The starting design is a 65-residue minibinder that sits along a β-strand of its target, a MORN repeat protein from Flavobacterium branchiophilum.

Target: MVQKQKEGLWVEYDTLDVVYKTIGKYQQNNQIGTWKYYRNNKLIRKEKYYKDTCKTKFYHPNGKLQKKGYTTFEVKDHLNHWYYFGKWQYYDKNRHYLHSKYYYKGKPSDSAFTDYQENEMRFSTH

Starting design: MHYELPVRTVDERGVVEPSTVILRNATEEEVEEVIDDLRRDLAGEPDVEIEPVPLTDDELPPAPR

In silico complex, binder last:
Amino acid sequence: MVQKQKEGLWVEYDTLDVVYKTIGKYQQNNQIGTWKYYRNNKLIRKEKYYKDTCKTKFYHPNGKLQKKGYTTFEVKDHLNHWYYFGKWQYYDKNRHYLHSKYYYKGKPSDSAFTDYQENEMRFSTH
Amino acid sequence: MHYELPVRTVDERGVVEPSTVILRNATEEEVEEVIDDLRRDLAGEPDVEIEPVPLTDDELPPAPR
């Protein structure tokens, strides 16, 4: 059996209780470009792919920016495990800046301990 | 019920591009609403008939992230 690669425009609706819509593009089974996620026709998440790293934005139910930063992923047990990294900026429902948080492998950090040091210590912190 | 919608899309040069449209857990009314939504977005192909193709759980492709 020949397994078909995901390619081109991808649109998915899930309407179990509320309507979710996902739209973006694949290239050779990889997500590329901009991906948008909607709940009841309101944008809730937007991702811009740069290889295995995304610039990610989340939105409040009223459509205003909630938070933004970067995500990346690793494959573990045949599942993608997405996590925050680097600086994340948070905003209230009126688009006023609240604060930033720094993430190391998905966990908040009190310091500007950089994502760059993450590579040397990434798997030793299990 | 799950469905795949056979939608033709074209790029900015008029060339048909690959596309996949999946509906999960949709009622017949919701399928029609999605088809109407897609026809508005695909204004360049107004007469394209979209006949939903039922999918079983085993036929669903993996969802995006």

All structures and binding changes are computational predictions, not laboratory measurements. The binder's second strand, from P18 to R24, forms backbone hydrogen bonds with target L9, V11, Y13 and T15. Its helix lies over target Y13 and T15, and its C-terminal tail reaches target W10, W35 and W82. Each variant is made from the baseline, the best design so far, and compared with it.

## Variant 1: T20V

Binder T20 pairs with the backbone of target L9 and V11 and packs against target W10. Under T20V, predicted affinity drops sharply, and no reliable pose emerges. Valine has nearly threonine's shape, which suggests that the hydroxyl matters.

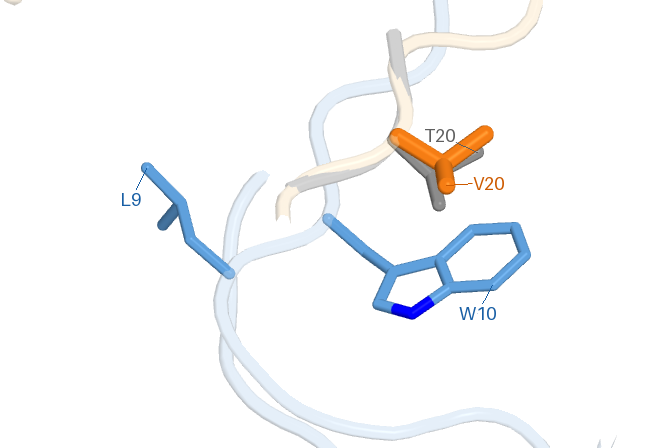
T20V beside target L9 and W10, with the old side chain gray, the new one orange and target residues blue. The close-ups each come from a single predicted structure, whose polar contacts are dashed; a bond that most other predictions lack is treated as absent in the text.

## Variant 2: L38Y

Binder L38, in the helix, only grazes target Y13. When L38Y is introduced, modelled binding declines steeply. The complex is too uncertain to interpret, though the larger ring may disturb the helix's packing.

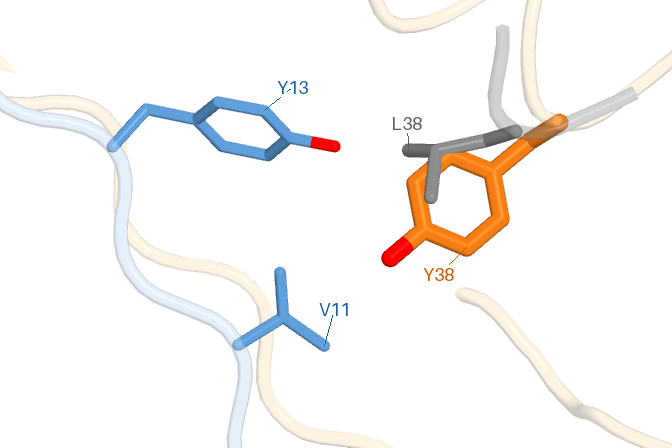
L38Y with target V11 and Y13.

## Variant 3: T20M

T20M puts a long, flexible side chain at the binder position against target W10. The variant is predicted to bind far worse than the baseline and has no dependable placement. Like valine, methionine lacks the hydroxyl, and it also gives up the β-branching that suits a strand.

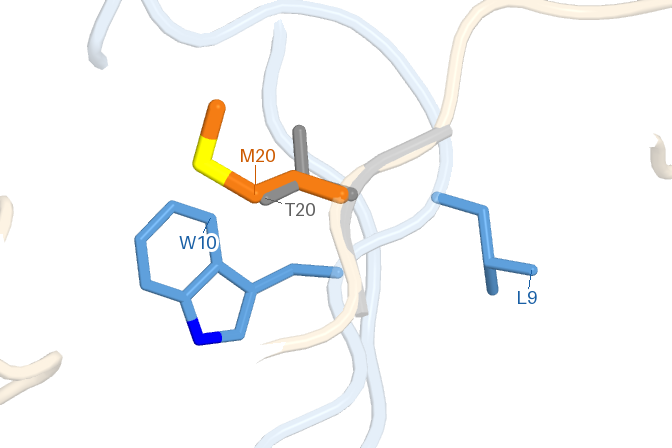
T20M with target L9 and W10.

## Variant 4: T20Y, P61W, R65I

Binder T20 and P61 both contact target W10, while binder R65 rests on target W82. Together, these substitutions loosen the predicted hold. The pose is unresolved and the effects cannot be separated, although this is another loss involving T20.

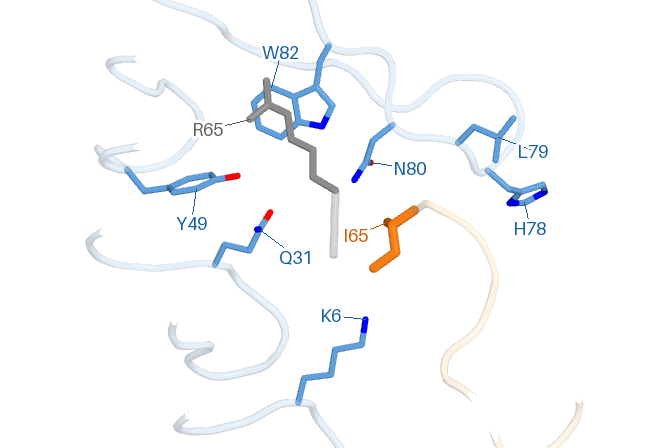
R65I laid onto the baseline pose, near target Q31, Y49 and W82.

## Variant 5: T9Q, L38Y, A63L

Binder T9 packs against target L9, L38 skims target Y13, and A63 lightly touches target K6, E12 and Y26. Following these substitutions, the target is expected to be bound far more weakly. No trustworthy pose results, and L38Y alone could account for the loss.

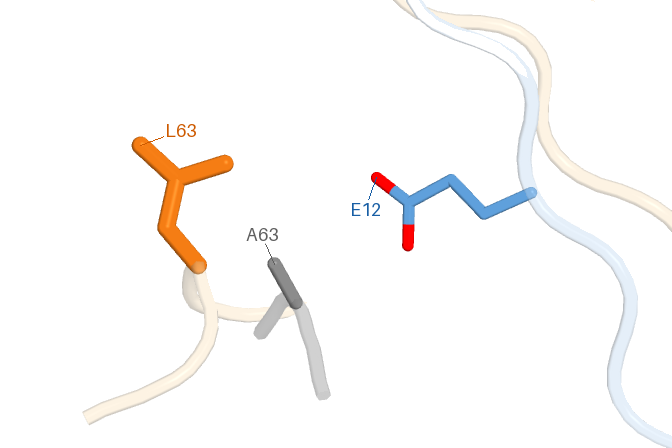
A63L laid onto the baseline pose, near target E12.

## Variant 6: S19G, D58A, P64T

Binder S19 contacts target L9, D58 has no lasting partner, and P64 lies against target T22 and W35. Under these substitutions, computed affinity rises, and all three enter the baseline.

Binder T64 keeps proline's packing and adds hydrogen bonds to target E12 and Y26, including one from its backbone to E12. Threonine supplies a hydroxyl and a backbone NH that proline lacks, a plausible but unisolated source of the gain. Binder G19 has little contact with target L9, and A58 remains off the interface.

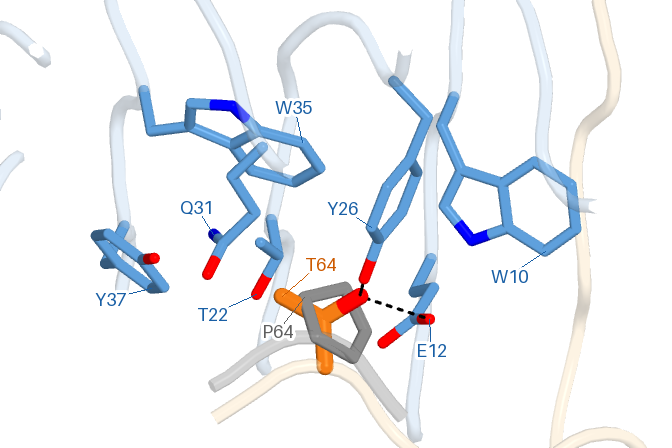
P64T among target E12, T22, Y26 and W35.

## Variant 7: N25K, T64V, R65L

Binder N25 hydrogen-bonds to target D14, T64 to target E12 and Y26, and R65, through its backbone, to target R45. When all three are replaced, predicted binding falls markedly. The bonds to D14, Y26 and R45 disappear, while binder V64 and L65 pack on target Y37. The added nonpolar contact apparently cannot replace the polar ones.

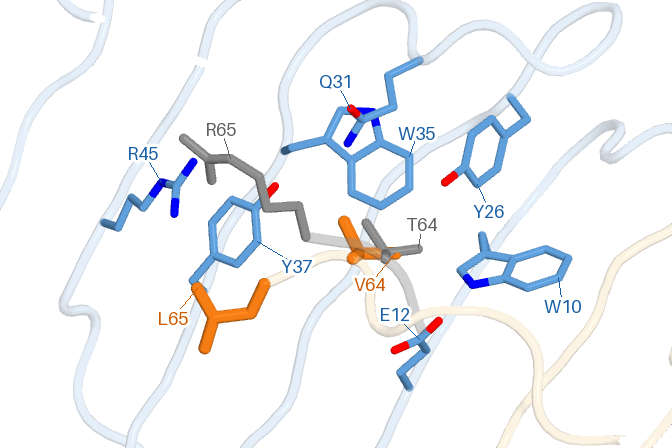
T64V and R65L with target E12, Y26, W35, Y37 and R45.

## Variant 8: D37F, P61A, P62A

In this baseline, binder D37 brushes target Y13, P61 packs on target W10, and the P62 backbone bonds to target K6. The variant looks like a much weaker binder in the model. Neither alanine keeps its contact, F37 gains nothing, and the pose shifts, breaking helix contacts with target Y13 and T15. The prolines may help hold the tail in shape.

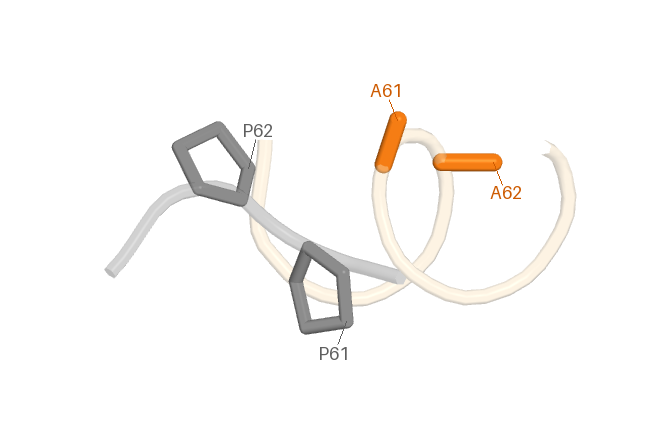
P61A and P62A, with the old binder laid onto the new pose.

## Variant 9: L60H

Binder L60, in the tail, makes only marginal contact with target Q3. With L60H, the modelled hold is far looser, and the binder has no well-defined position. So slight a contact does not explain the loss.

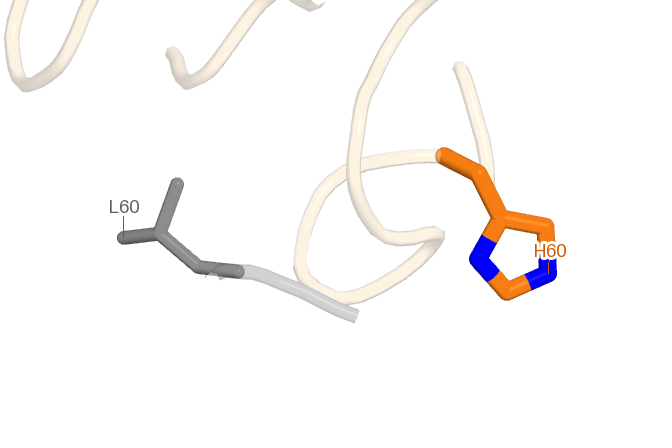
L60H laid onto the baseline pose.

## Variant 10: N25V

Binder N25 bonds to target D14 and T15 and packs on target L16. Following N25V, the target is predicted to be bound less well. Valine only packs against target T15, and the pose shifts. The asparagine amide probably helps secure this end of the strand.

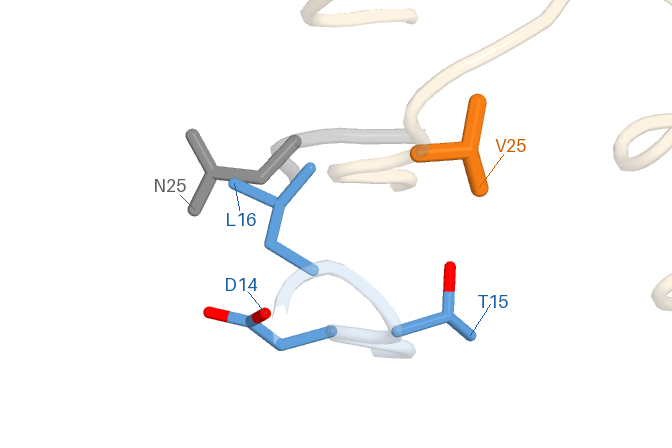
N25V with target D14, T15 and L16.

## Variant 11: P18R

Binder P18 sits loosely by target G8 and L9. Under P18R, expected affinity moves downward. Arginine bonds to the backbone of target E7 and V11, and the strand slips about two residues, taking binder T20 off target W10. Proline, lacking a backbone NH, may discourage this alternative pairing.

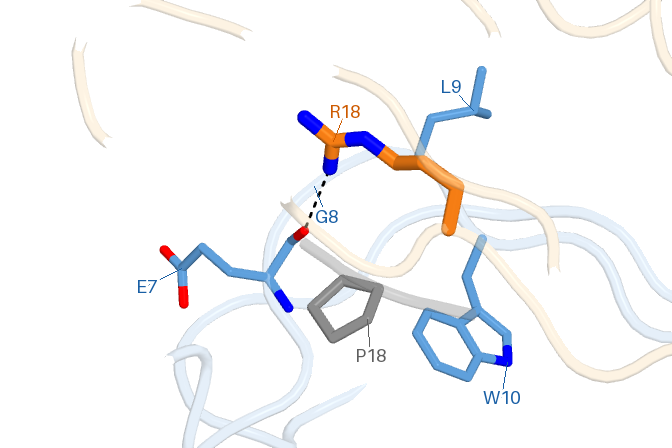
P18R with target E7, G8, L9 and W10, the old binder laid onto the new pose.

## Variant 12: L60V

L60V shortens the binder side chain that grazes target Q3. Predicted binding holds steady, and the baseline is kept. Valine makes no stable target contact, so its advantage over histidine may lie in the binder's own packing.

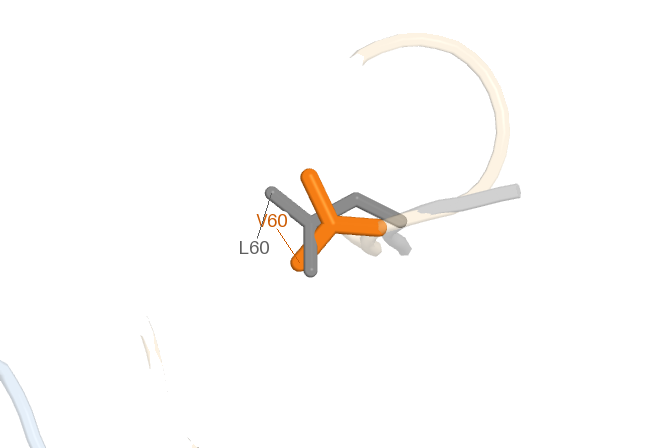
L60V in the binder's tail.

## Variant 13: E30F

Binder E30, in the helix, hydrogen-bonds to target T15. The E30F variant is predicted to bind better and becomes the baseline. The ring packs against target Y13, T15 and V19. Covering this largely nonpolar patch is probably worth more than the lost hydrogen bond.

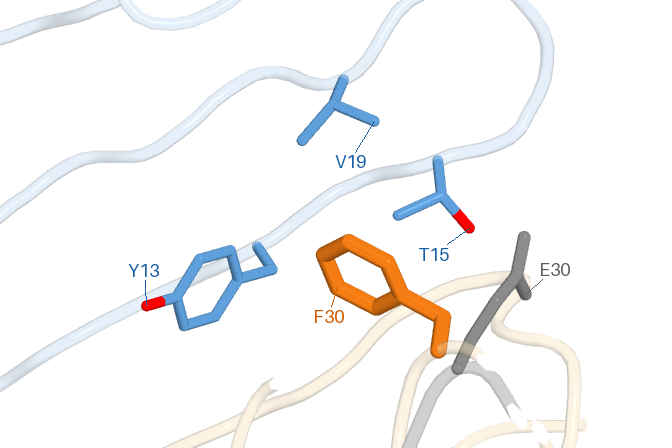
E30F with target Y13, T15 and V19.

## Variant 14: A63P

Binder A63 lightly touches target K6 and E12. With A63P, the computed hold is neither tighter nor looser, and the baseline stands. Proline keeps the same faint contacts, so the tail appears to tolerate its rigidity.

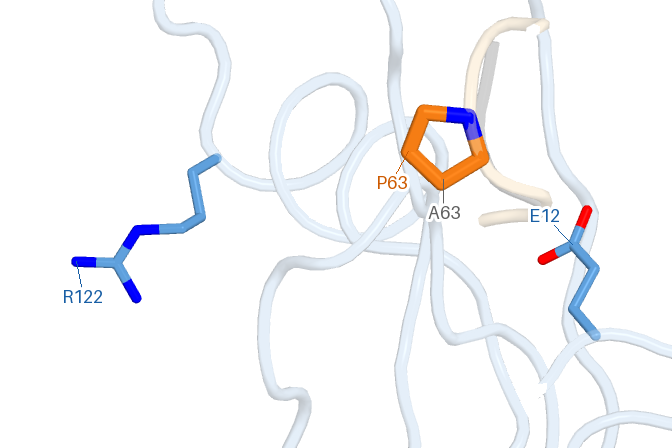
A63P near target E12 and R122.

## Variant 15: E29A, P52V, A63P

Binder E29 in the helix and P52 in the third strand have no persistent target contact, and A63 skims target K6 and E12. Following these substitutions, the target is expected to be bound more tightly, and all three are carried forward.

Binder A29 and V52 stay off the interface, and P63 grazes target E12 and H126, so contacts offer little explanation. A63P alone was neutral. Alanine suits helices and valine suits strands, so the other two may stabilize the fold.

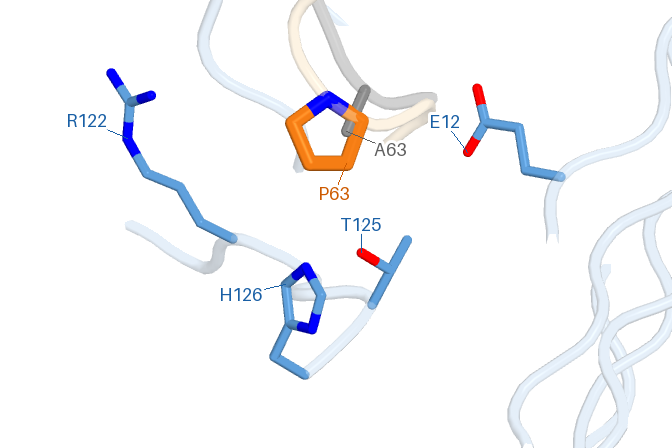
A63P near target E12, R122, T125 and H126.

## Variant 16: V34E, E59S, R65H

Binder V34 packs on target Y13, and E59 has no regular partner. Binder R65 now forms a salt bridge with target E47, bonds to target R45 and Y49, and rests on target W82. Under these substitutions, predicted affinity falls steeply.

Of arginine's contacts, histidine keeps only W82, probably lacking the reach and charge for the rest. Binder E34 gains a hydrogen bond to target Y13 but puts a charge beside its ring, which may also contribute.

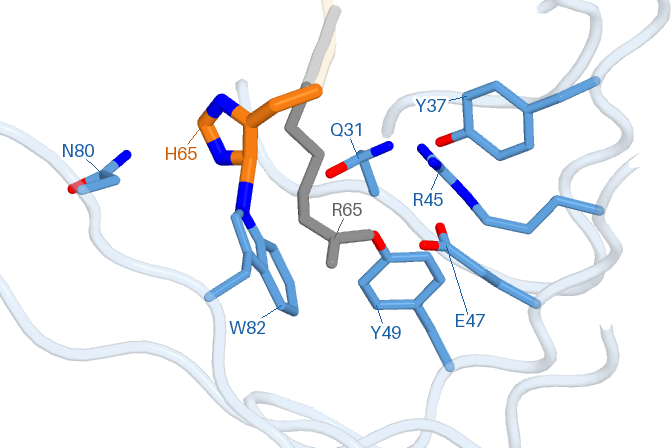
R65H among target R45, E47, Y49 and W82.

## Variant 17: D36A

Binder D36, in the helix, has no sustained contact with the target. When D36A is introduced, modelled binding is about the same, and the baseline stays. Alanine likewise remains off the interface.

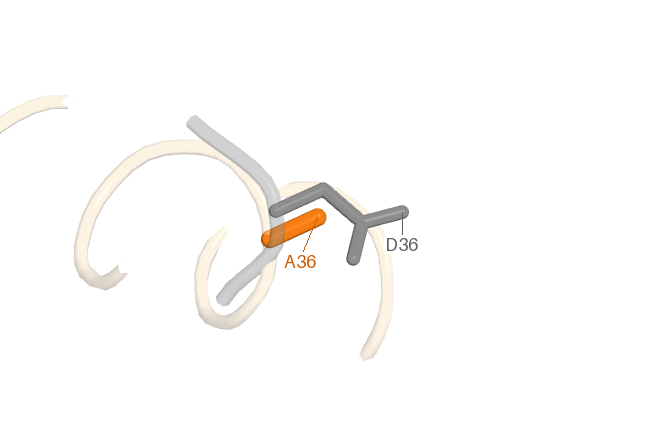
D36A in the binder's helix.

## Variant 18: G19F, N25A, P63N

Binder G19 brushes target L9, N25 bonds to target D14 and T15, and P63 skims target E12 and H126. The variant looks much weaker than the baseline in the prediction. Binder F19 packs on target L9 and N63 bonds to target D14, but A25 loses its own bond to D14 and R65 its bond to target R45. The result fits the other N25 replacements without isolating a cause.

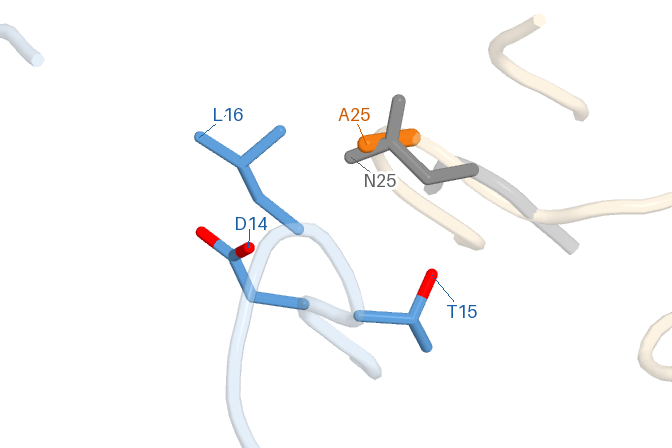
N25A with target D14, T15 and L16.

## Variant 19: E17D, E45M, V53I

Binder E17, E45 and V53 make no consistent target contacts in the baseline. The substitutions leave the predicted hold essentially unchanged and are not kept. Their side chains also stay clear of the target.

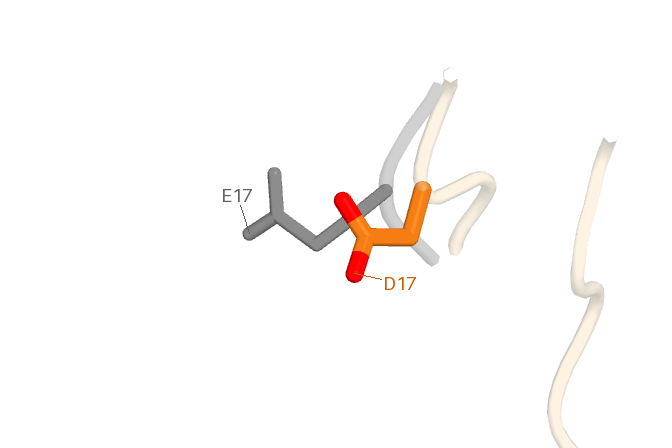
E17D in the binder's second strand.

## What the target wants

The best design is variant 15, which carries S19G, E29A, E30F, P52V, D58A, A63P and P64T. It is predicted to bind far better than the start, with a confidently modelled interface.

Best design: MHYELPVRTVDERGVVEPGTVILRNATEAFVEEVIDDLRRDLAGEPDVEIEVVPLTDAELPPPTR

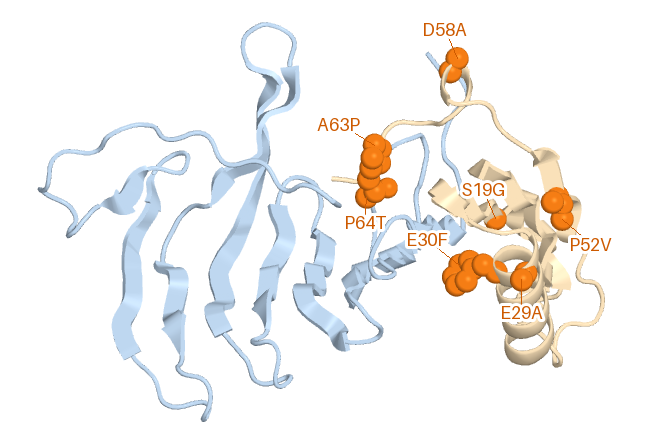
The whole final complex, with the target pale blue, the binder pale orange and side chains that differ from the start as orange spheres.

The predictions favor a binder strand paired with target L9 through T15, with proline at binder position 18, threonine at 20 against target W10, and asparagine at 25 bonding to target D14. From the helix, they favor an aromatic ring at 30 over target Y13, T15 and V19, alongside the nonpolar V34. In the tail, where the evidence comes from combined substitutions, they favor threonine at 64 for target E12 and Y26, and arginine at 65 for target E47, Y49 and W82.

They disfavor trading these polar anchors for nonpolar side chains, shifting the strand pairing, and placing tyrosine at binder position 38 or histidine at 60, even though those two positions hardly touch the target.